The target is a DUF192 domain-containing protein from Thermanaerothrix.

Target sequence: MPLGIIQNLTRPLEIPLRVRVCSSYWERLRGLMFHPRLAPYEGILLVEPEEGRFQAAIHMLFMRFDIAVVWINRAGRVVDVRHARPWKGIYMPQQPASYILEIHPIHLSHFRVSDEVEITIL

Starting nanobody binder, numbered sequentially along the chain: DVQLQESGGGLVQAGGSLRLSCAASGSNVRFVYRGWWRQAPGKEREFVARISYKGRTYLADSVKGRFTISIDSAENTLALQMNRLKPEDTAVYYCFALGYDYYWGQGTQVTVSS

Modelled complex:
Amino acid sequence: MPLGIIQNLTRPLEIPLRVRVCSSYWERLRGLMFHPRLAPYEGILLVEPEEGRFQAAIHMLFMRFDIAVVWINRAGRVVDVRHARPWKGIYMPQQPASYILEIHPIHLSHFRVSDEVEITIL
Amino acid sequence: DVQLQESGGGLVQAGGSLRLSCAASGSNVRFVYRGWWRQAPGKEREFVARISYKGRTYLADSVKGRFTISIDSAENTLALQMNRLKPEDTAVYYCFALGYDYYWGQGTQVTVSS
């Protein structure tokens, strides 16, 4: 599973995020399910085959902790940011997205809609 | 194994300058970011500066205009030029690198006397 480095070019993070890149159907579906916790500067990046709102929806079933969800379009712009809680159903972005960043809730204030994000896949 | 070794620390009077260096040894590892953090006695470690592999820099507000971060491409070493040093800059300075993992140096002491 490839690693990715995430930086916000608009609001630079002091520590860039290190994420696992989930691009297969099963990797995206599983996400962070059954994980006991999430390290503050680590997470996952879901890469959708098509840009869309429904395709970029996420679920929080079998999650053990809250996450920050950042939806990013194909151009690298943030289109939505949500605080997702376990077992609170399905979250869908306000605008179409191609990338879904699932990270520690401490980053809820580190991303805003329209921010430019740099994604470097290793 | 990647090891980071800082050098260039020491004692300097306020208003003076120091240049820190950080060399990487071990495996030939690709770094996306390299930079500096510092920790003063009794305080949490704080960000100072970082540079991307493309040369894009980011500095903490407290050091902007005084510190410059760079990479010497010939030596592939990370440098931090610290000018107009203040007593508040006194800290242990840690080199870091980010690639497949986070790598940290052991630190070098910088002491700025008033």

Every structure and every effect on binding described here is a computed prediction, not a measurement.

## Variant 1: R56W

Does R56W reduce the binder's affinity for the target?

Result: No, predicted affinity stays about the same. In the binder's CDR2 loop, Arg56 rests against target Leu9 and forms a salt bridge with target Glu118. Trp56 keeps neither contact, but binder Lys54 takes over the bridge, which may offset the loss. The starting design remains the baseline.

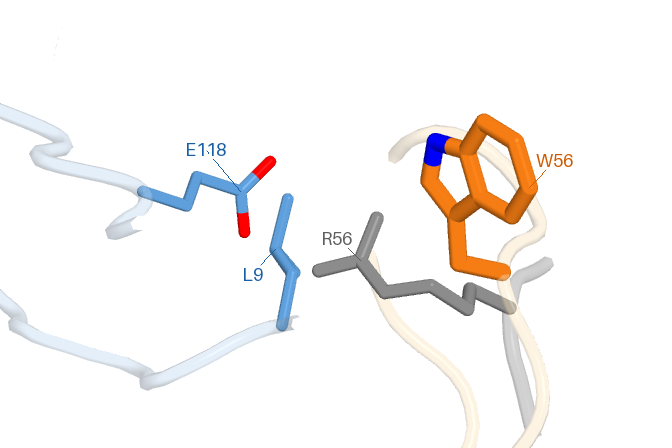
R56W beside target Leu9 and Glu118, with the old side chain in gray, the new one in orange and target residues in blue. The close-ups each come from a single predicted structure, whose polar contacts are dashed; some don't hold up in repeat predictions, and the text doesn't count them.

## Variant 2: Y58L

Does Y58L leave binding unchanged?

Result: No, predicted binding goes up. Tyrosine and leucine at this CDR2 position both lie against target Pro12. Leucine is a reasonable partner for the nonpolar proline ring, but the contacts alone do not explain the gain. Y58L joins the baseline.

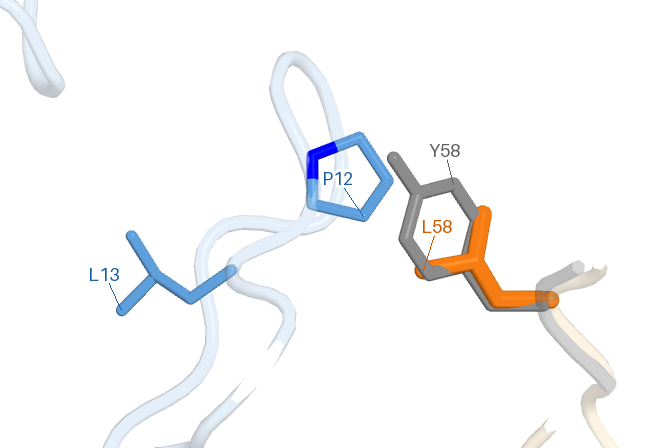
Y58L near target Pro12 and Leu13.

## Variant 3: L98K

What does L98K do to the interaction with the target?

Result: It is predicted to loosen the interaction greatly. Leu98, in the binder's CDR3, sits on target Ile5 and Pro16, and with lysine there the binder cannot be placed reliably. A charge is probably costly to bury against this hydrophobic patch. Leu98 stays.

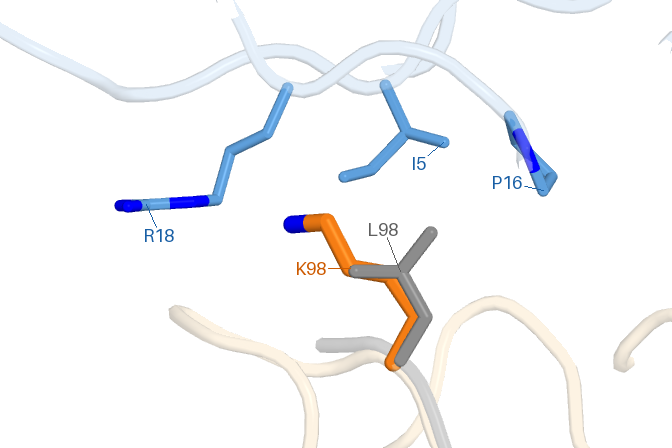
L98K overlaid on the baseline's pose, with target Ile5, Pro16 and Arg18.

## Variant 4: R56Y

Does the R56Y variant bind more tightly than the baseline?

Result: No, modelled binding is weaker. Tyr56 gives up arginine's contacts with target Leu9 and Glu118, while binder Tyr100 picks up target Leu122. Tryptophan loses the same contacts without penalty, so the difference may be that no replacement bridge from binder Lys54 appears here. Arg56 stays.

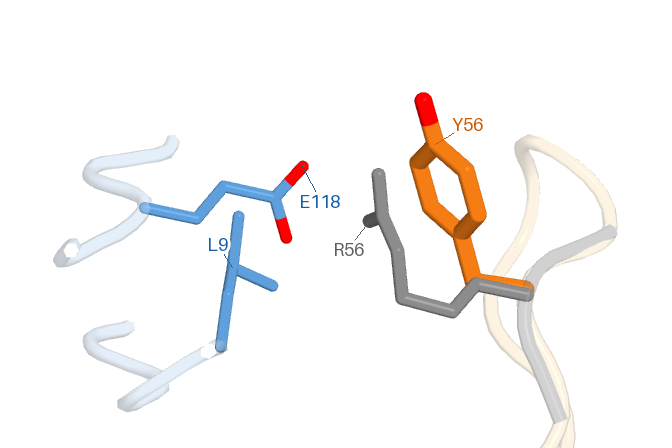
R56Y beside target Leu9 and Glu118.

## Variant 5: Y33F, R50L, R56K, Y102N

Do Y33F, R50L, R56K and Y102N together make a better binder?

Result: No, a far worse one is predicted. In the baseline, binder Tyr33 and Arg56 make polar contacts with target Glu118, while binder Arg50 and Tyr102 hydrogen-bond to the target backbone. The variant has no dependable binding position. Removing several hydrogen-bonding groups is a plausible cause, though no single swap can be blamed. None is kept.

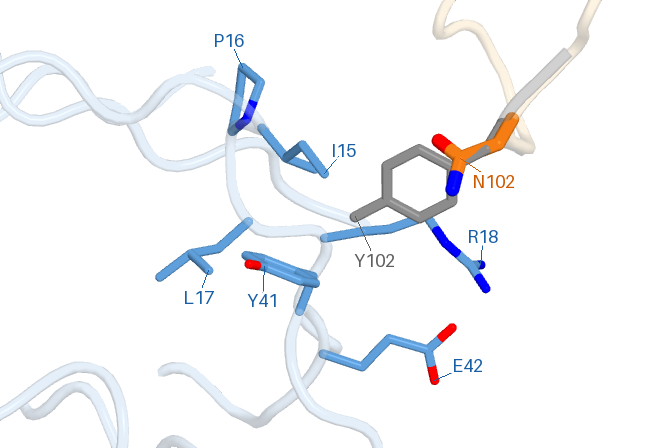
Y102N overlaid on the baseline's pose, near target Ile15, Pro16, Arg18 and Tyr41.

## Variant 6: G99I

Does G99I improve complementarity at the interface?

Result: No, computed binding worsens sharply. Gly99 in CDR3 only grazes target Ile5, Arg18 and Leu122, yet isoleucine leaves the binder's placement uncertain. The loop may need glycine's small size or backbone freedom. Gly99 stays.

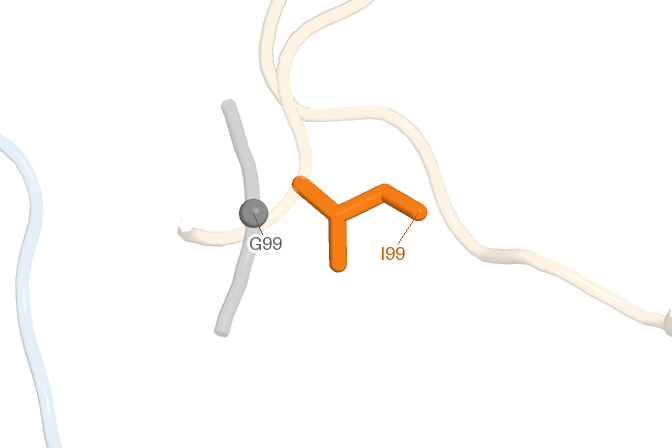
G99I, with no target residue close enough to draw.

## Variant 7: Y33H

Does Y33H reduce the binder's affinity for the target?

Result: No, it raises predicted affinity by a wide margin. Tyr33 in CDR1 touches target Ile5, Gln7 and Pro16 and hydrogen-bonds to Glu118. His33 keeps only Gln7 and Pro16, while binder Tyr100 gains contact with target Leu122. The smaller polar ring may fit more comfortably, though the contacts do not account for so large a gain. Y33H joins the baseline.

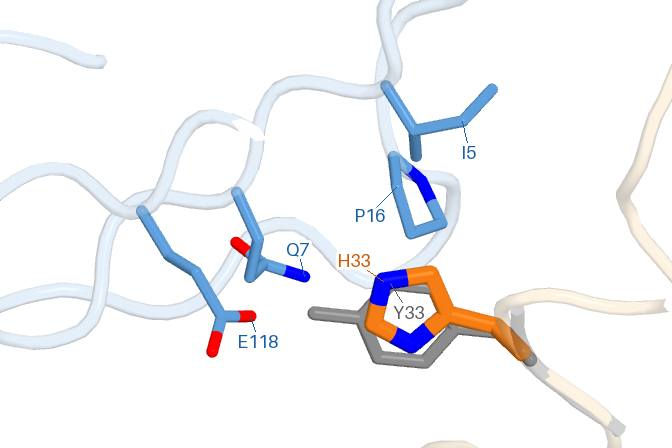
Y33H among target Ile5, Gln7, Pro16 and Glu118.

## Variant 8: H33M, Y53F, Y100K, Y102E

Do H33M, Y53F, Y100K and Y102E leave binding unchanged?

Result: No, predicted binding falls steeply. Binder Met33 shifts from target Gln7 and Pro16 to Ile15, Phe53 hardly reaches target Thr120, and Lys100 loses target Leu3 and Leu122. Binder Glu102 gains a salt bridge with target Arg18 but lacks tyrosine's hydrogen bonds to the target backbone and its contact with Ile15.

Elsewhere, binder Arg50 and Leu98 lose some packing, while Lys54 settles against target Glu118. The damage cannot be pinned on one swap, and the baseline stands.

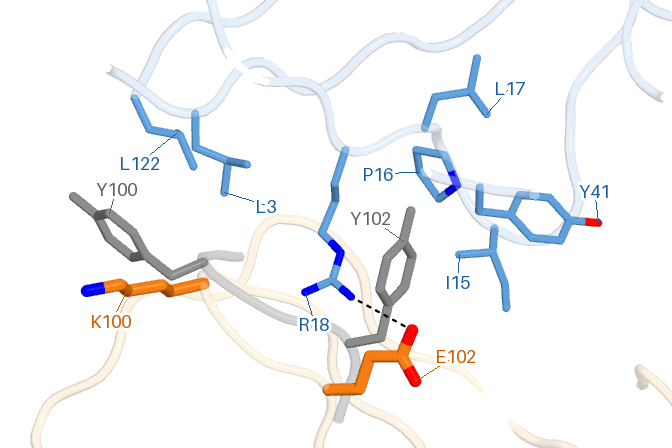
Y102E and Y100K near target Leu3, Ile15, Pro16, Arg18, Tyr41 and Leu122.

## Variant 9: Y100D

What does Y100D do to the interaction with the target?

Result: Nothing notable; the modelled interaction holds. Asp100 in CDR3 loses the ring's contacts with target Leu3 and Leu122 but retains the backbone hydrogen bond to target Arg18. This suggests that the ring is dispensable. The baseline keeps Tyr100.

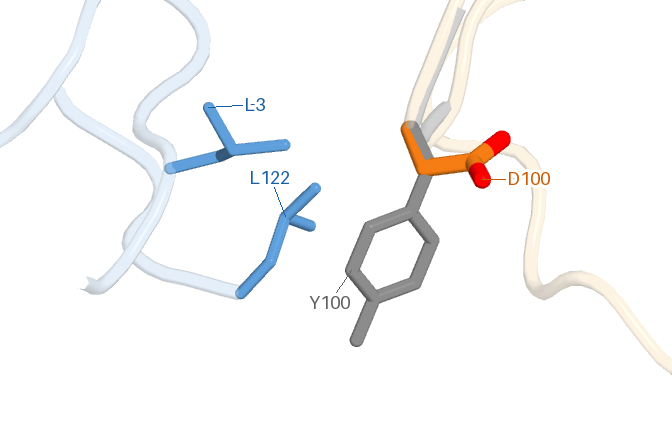
Y100D beside target Leu3 and Leu122.

## Variant 10: R34Q

Does the R34Q variant bind more tightly than the baseline?

Result: No, predicted binding is essentially unchanged. Neither arginine nor glutamine at this CDR1 position makes lasting contact with the target, which is probably why the charge matters little. The baseline is unaltered.

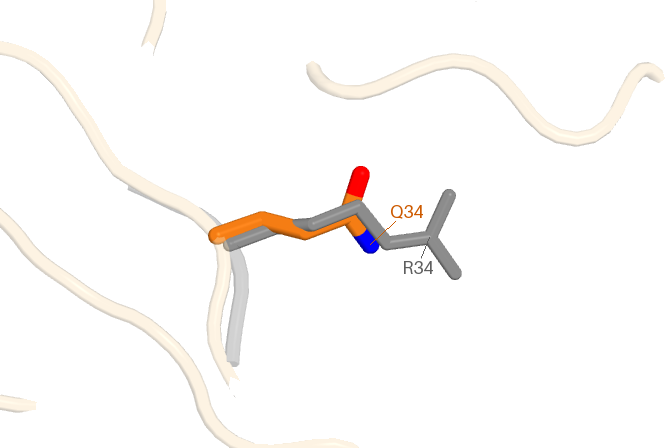
R34Q, with no target residue near enough to show.

## Variant 11: V32T

Does V32T make this a better binder?

Result: No, it is predicted to be a worse one. Val32 in CDR1 nestles against target Ile5 and Thr120. Thr32 holds only Ile5, and neighbouring His33 loses target Gln7. The swap trades a methyl group for a hydroxyl with little change in shape, so the site seems to prefer a nonpolar surface. Val32 stays.

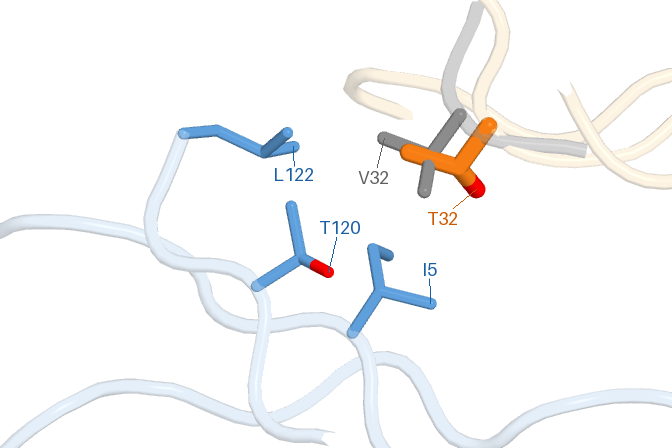
V32T near target Ile5, Thr120 and Leu122.

## Variant 12: F96I

Does F96I improve complementarity at the interface?

Result: No, computed binding is much worse. Phe96 in CDR3 only brushes target Ile15, and Ile96 has no consistent contact. So small a loss hardly explains the drop; the ring may help support the binder's own loop. Phe96 stays.

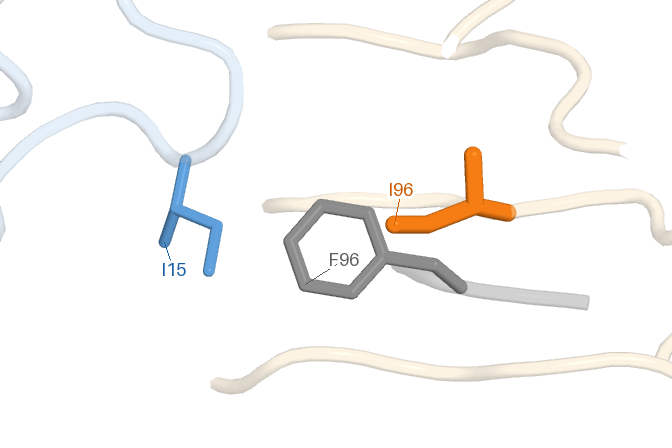
F96I beside target Ile15.

## Variant 13: Y53F

Does Y53F reduce the binder's affinity for the target?

Result: No, expected affinity is about the same. Either ring at this CDR2 position leans on target Thr120, so the hydroxyl appears to add little. The baseline keeps Tyr53.

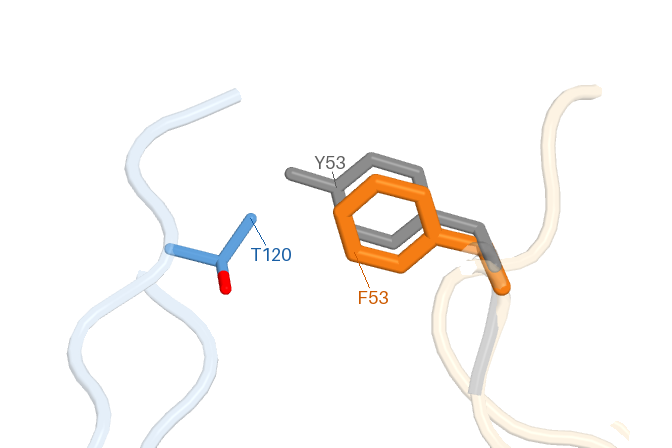
Y53F beside target Thr120.

## Variant 14: K54Q, L58R, F96N, D101G

Do K54Q, L58R, F96N and D101G leave binding unchanged?

Result: No, predicted binding drops heavily. In the baseline, binder Leu58 rests on target Pro12, while Lys54, Phe96 and Asp101 lightly touch target Glu118, Ile15 and Arg18, respectively. The variant yields no trustworthy arrangement of the complex. Given F96I, losing Phe96 is a suspect, but its share is not isolated here. All four swaps are dropped.

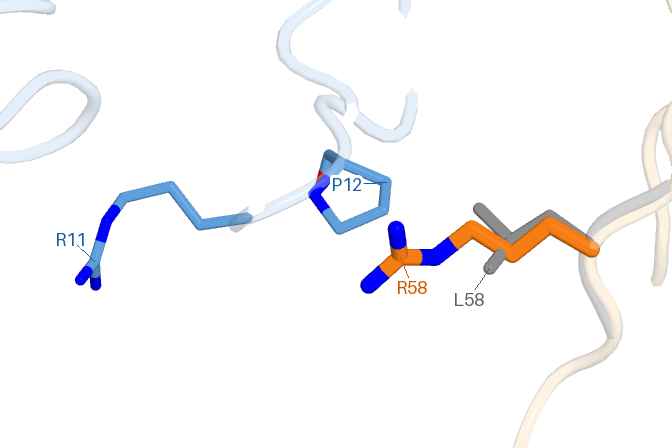
L58R overlaid on the baseline's pose, with target Arg11 and Pro12.

## Variant 15: N28T

What does N28T do to the interaction with the target?

Result: The interaction is predicted to hold as it is. One small polar residue replaces another in CDR1, and neither engages the target consistently. Asn28 stays.

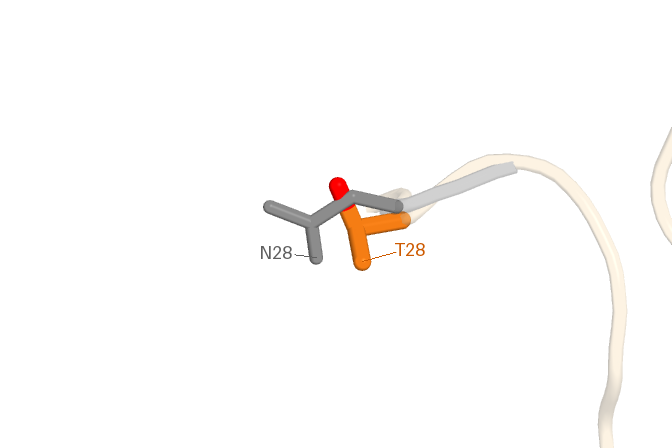
N28T, with no target residue within drawing range.

## Variant 16: H33M

Does the H33M variant bind more tightly than the baseline?

Result: No, modelled binding is far weaker. Binder His33 fits against target Gln7 and Pro16, whereas methionine leaves the binder without a reliable placement. Since histidine also outperforms tyrosine, the site may favor a compact polar ring over a larger ring or a flexible chain. His33 stays.

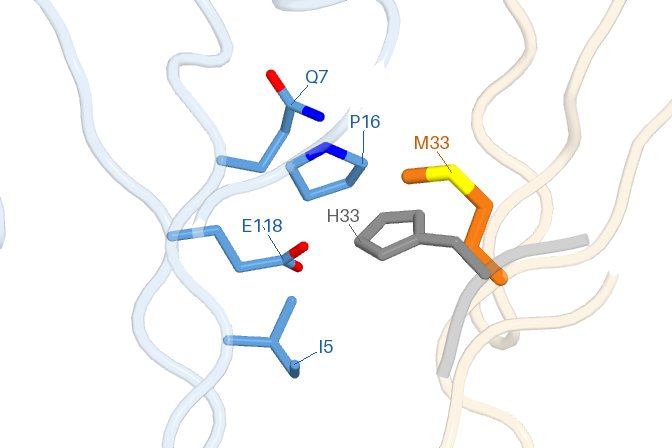
H33M among target Ile5, Gln7, Pro16 and Glu118.

## Variant 17: R34Q, Y53D, L58N, Y100D

Do R34Q, Y53D, L58N and Y100D together make a better binder?

Result: Yes, predicted binding improves. Binder Gln34 still has no lasting contact, Asp53 lets go of target Thr120, and Asn58 remains on target Pro12. Asp100 loses target Leu3 and Leu122 but keeps its backbone bond to Arg18.

Meanwhile, binder Phe96 settles onto target Ile15 and Pro16, and Tyr102 onto target Tyr41. Trimming large side chains may let CDR3 seat more closely. R34Q and Y100D are each neutral alone, and the other two are not isolated, so the credit belongs to the set. All four join the baseline.

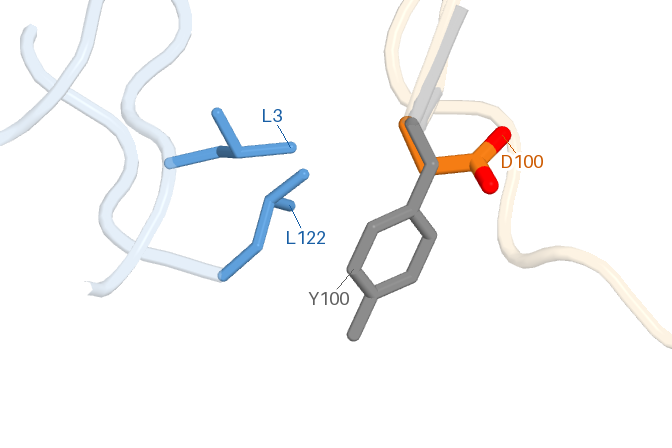
Y100D near target Leu3 and Leu122.

## Variant 18: K54L

Does K54L improve complementarity at the interface?

Result: No, computed binding worsens. In this baseline, Lys54 in CDR2 forms a salt bridge with target Glu118, which uncharged Leu54 only skims. Binder Phe96 also loses its packing on target Ile15, as does Tyr102 on target Tyr41, so the bridge may steady the wider interface. Lys54 stays.

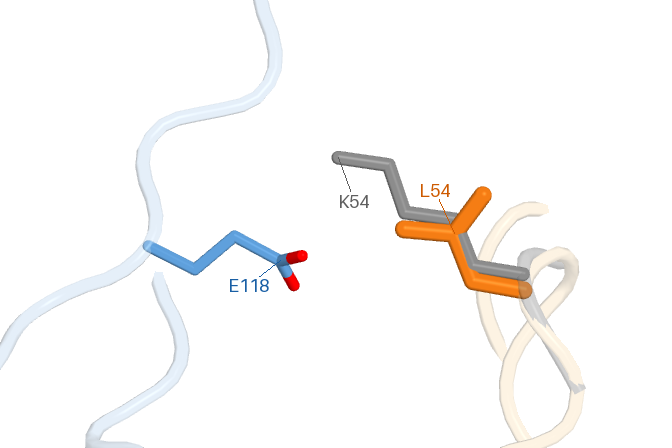
K54L beside target Glu118.

## What the predictions favor

The best design is variant 17, which carries Y33H, R34Q, Y53D, Y58N and Y100D relative to the start. It is predicted to bind far better than the starting design, and its interface is modelled with confidence.

Final sequence: DVQLQESGGGLVQAGGSLRLSCAASGSNVRFVHQGWWRQAPGKEREFVARISDKGRTNLADSVKGRFTISIDSAENTLALQMNRLKPEDTAVYYCFALGDDYYWGQGTQVTVSS

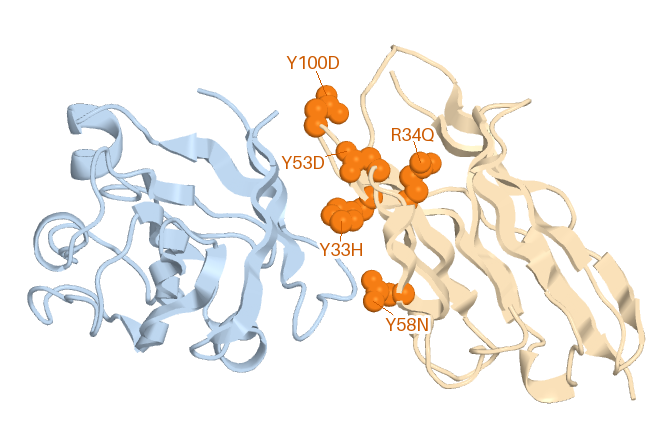
The final complex, with the target in pale blue, the binder in pale orange and side chains that differ from the start as orange spheres.

The predictions favor nonpolar cover for target Ile5, Ile15 and Pro16, supplied by binder Val32, Leu98 and an aromatic Phe96. Beside them, histidine is the best residue tried at position 33. Framework Trp37 and Phe47 meet target Glu14, although no variant tests them.

Polar contacts surround this core. Binder Lys54 and Arg56 offer positive charges to target Glu118, and binder Asp101 pairs with target Arg18. Binder Arg50 and Tyr102 hydrogen-bond to the target backbone and look worth preserving, though they, like Asp101, change only within groups of swaps. Binder positions 28, 34, 53, 58 and 100 are more tolerant, and the last three need no aromatic ring.

The swaps to avoid, by these predictions, put a positive charge at binder position 98, bulk at 99, a hydroxyl at 32 or methionine at 33, remove the ring at 96, or break a salt bridge to target Glu118 without replacing it.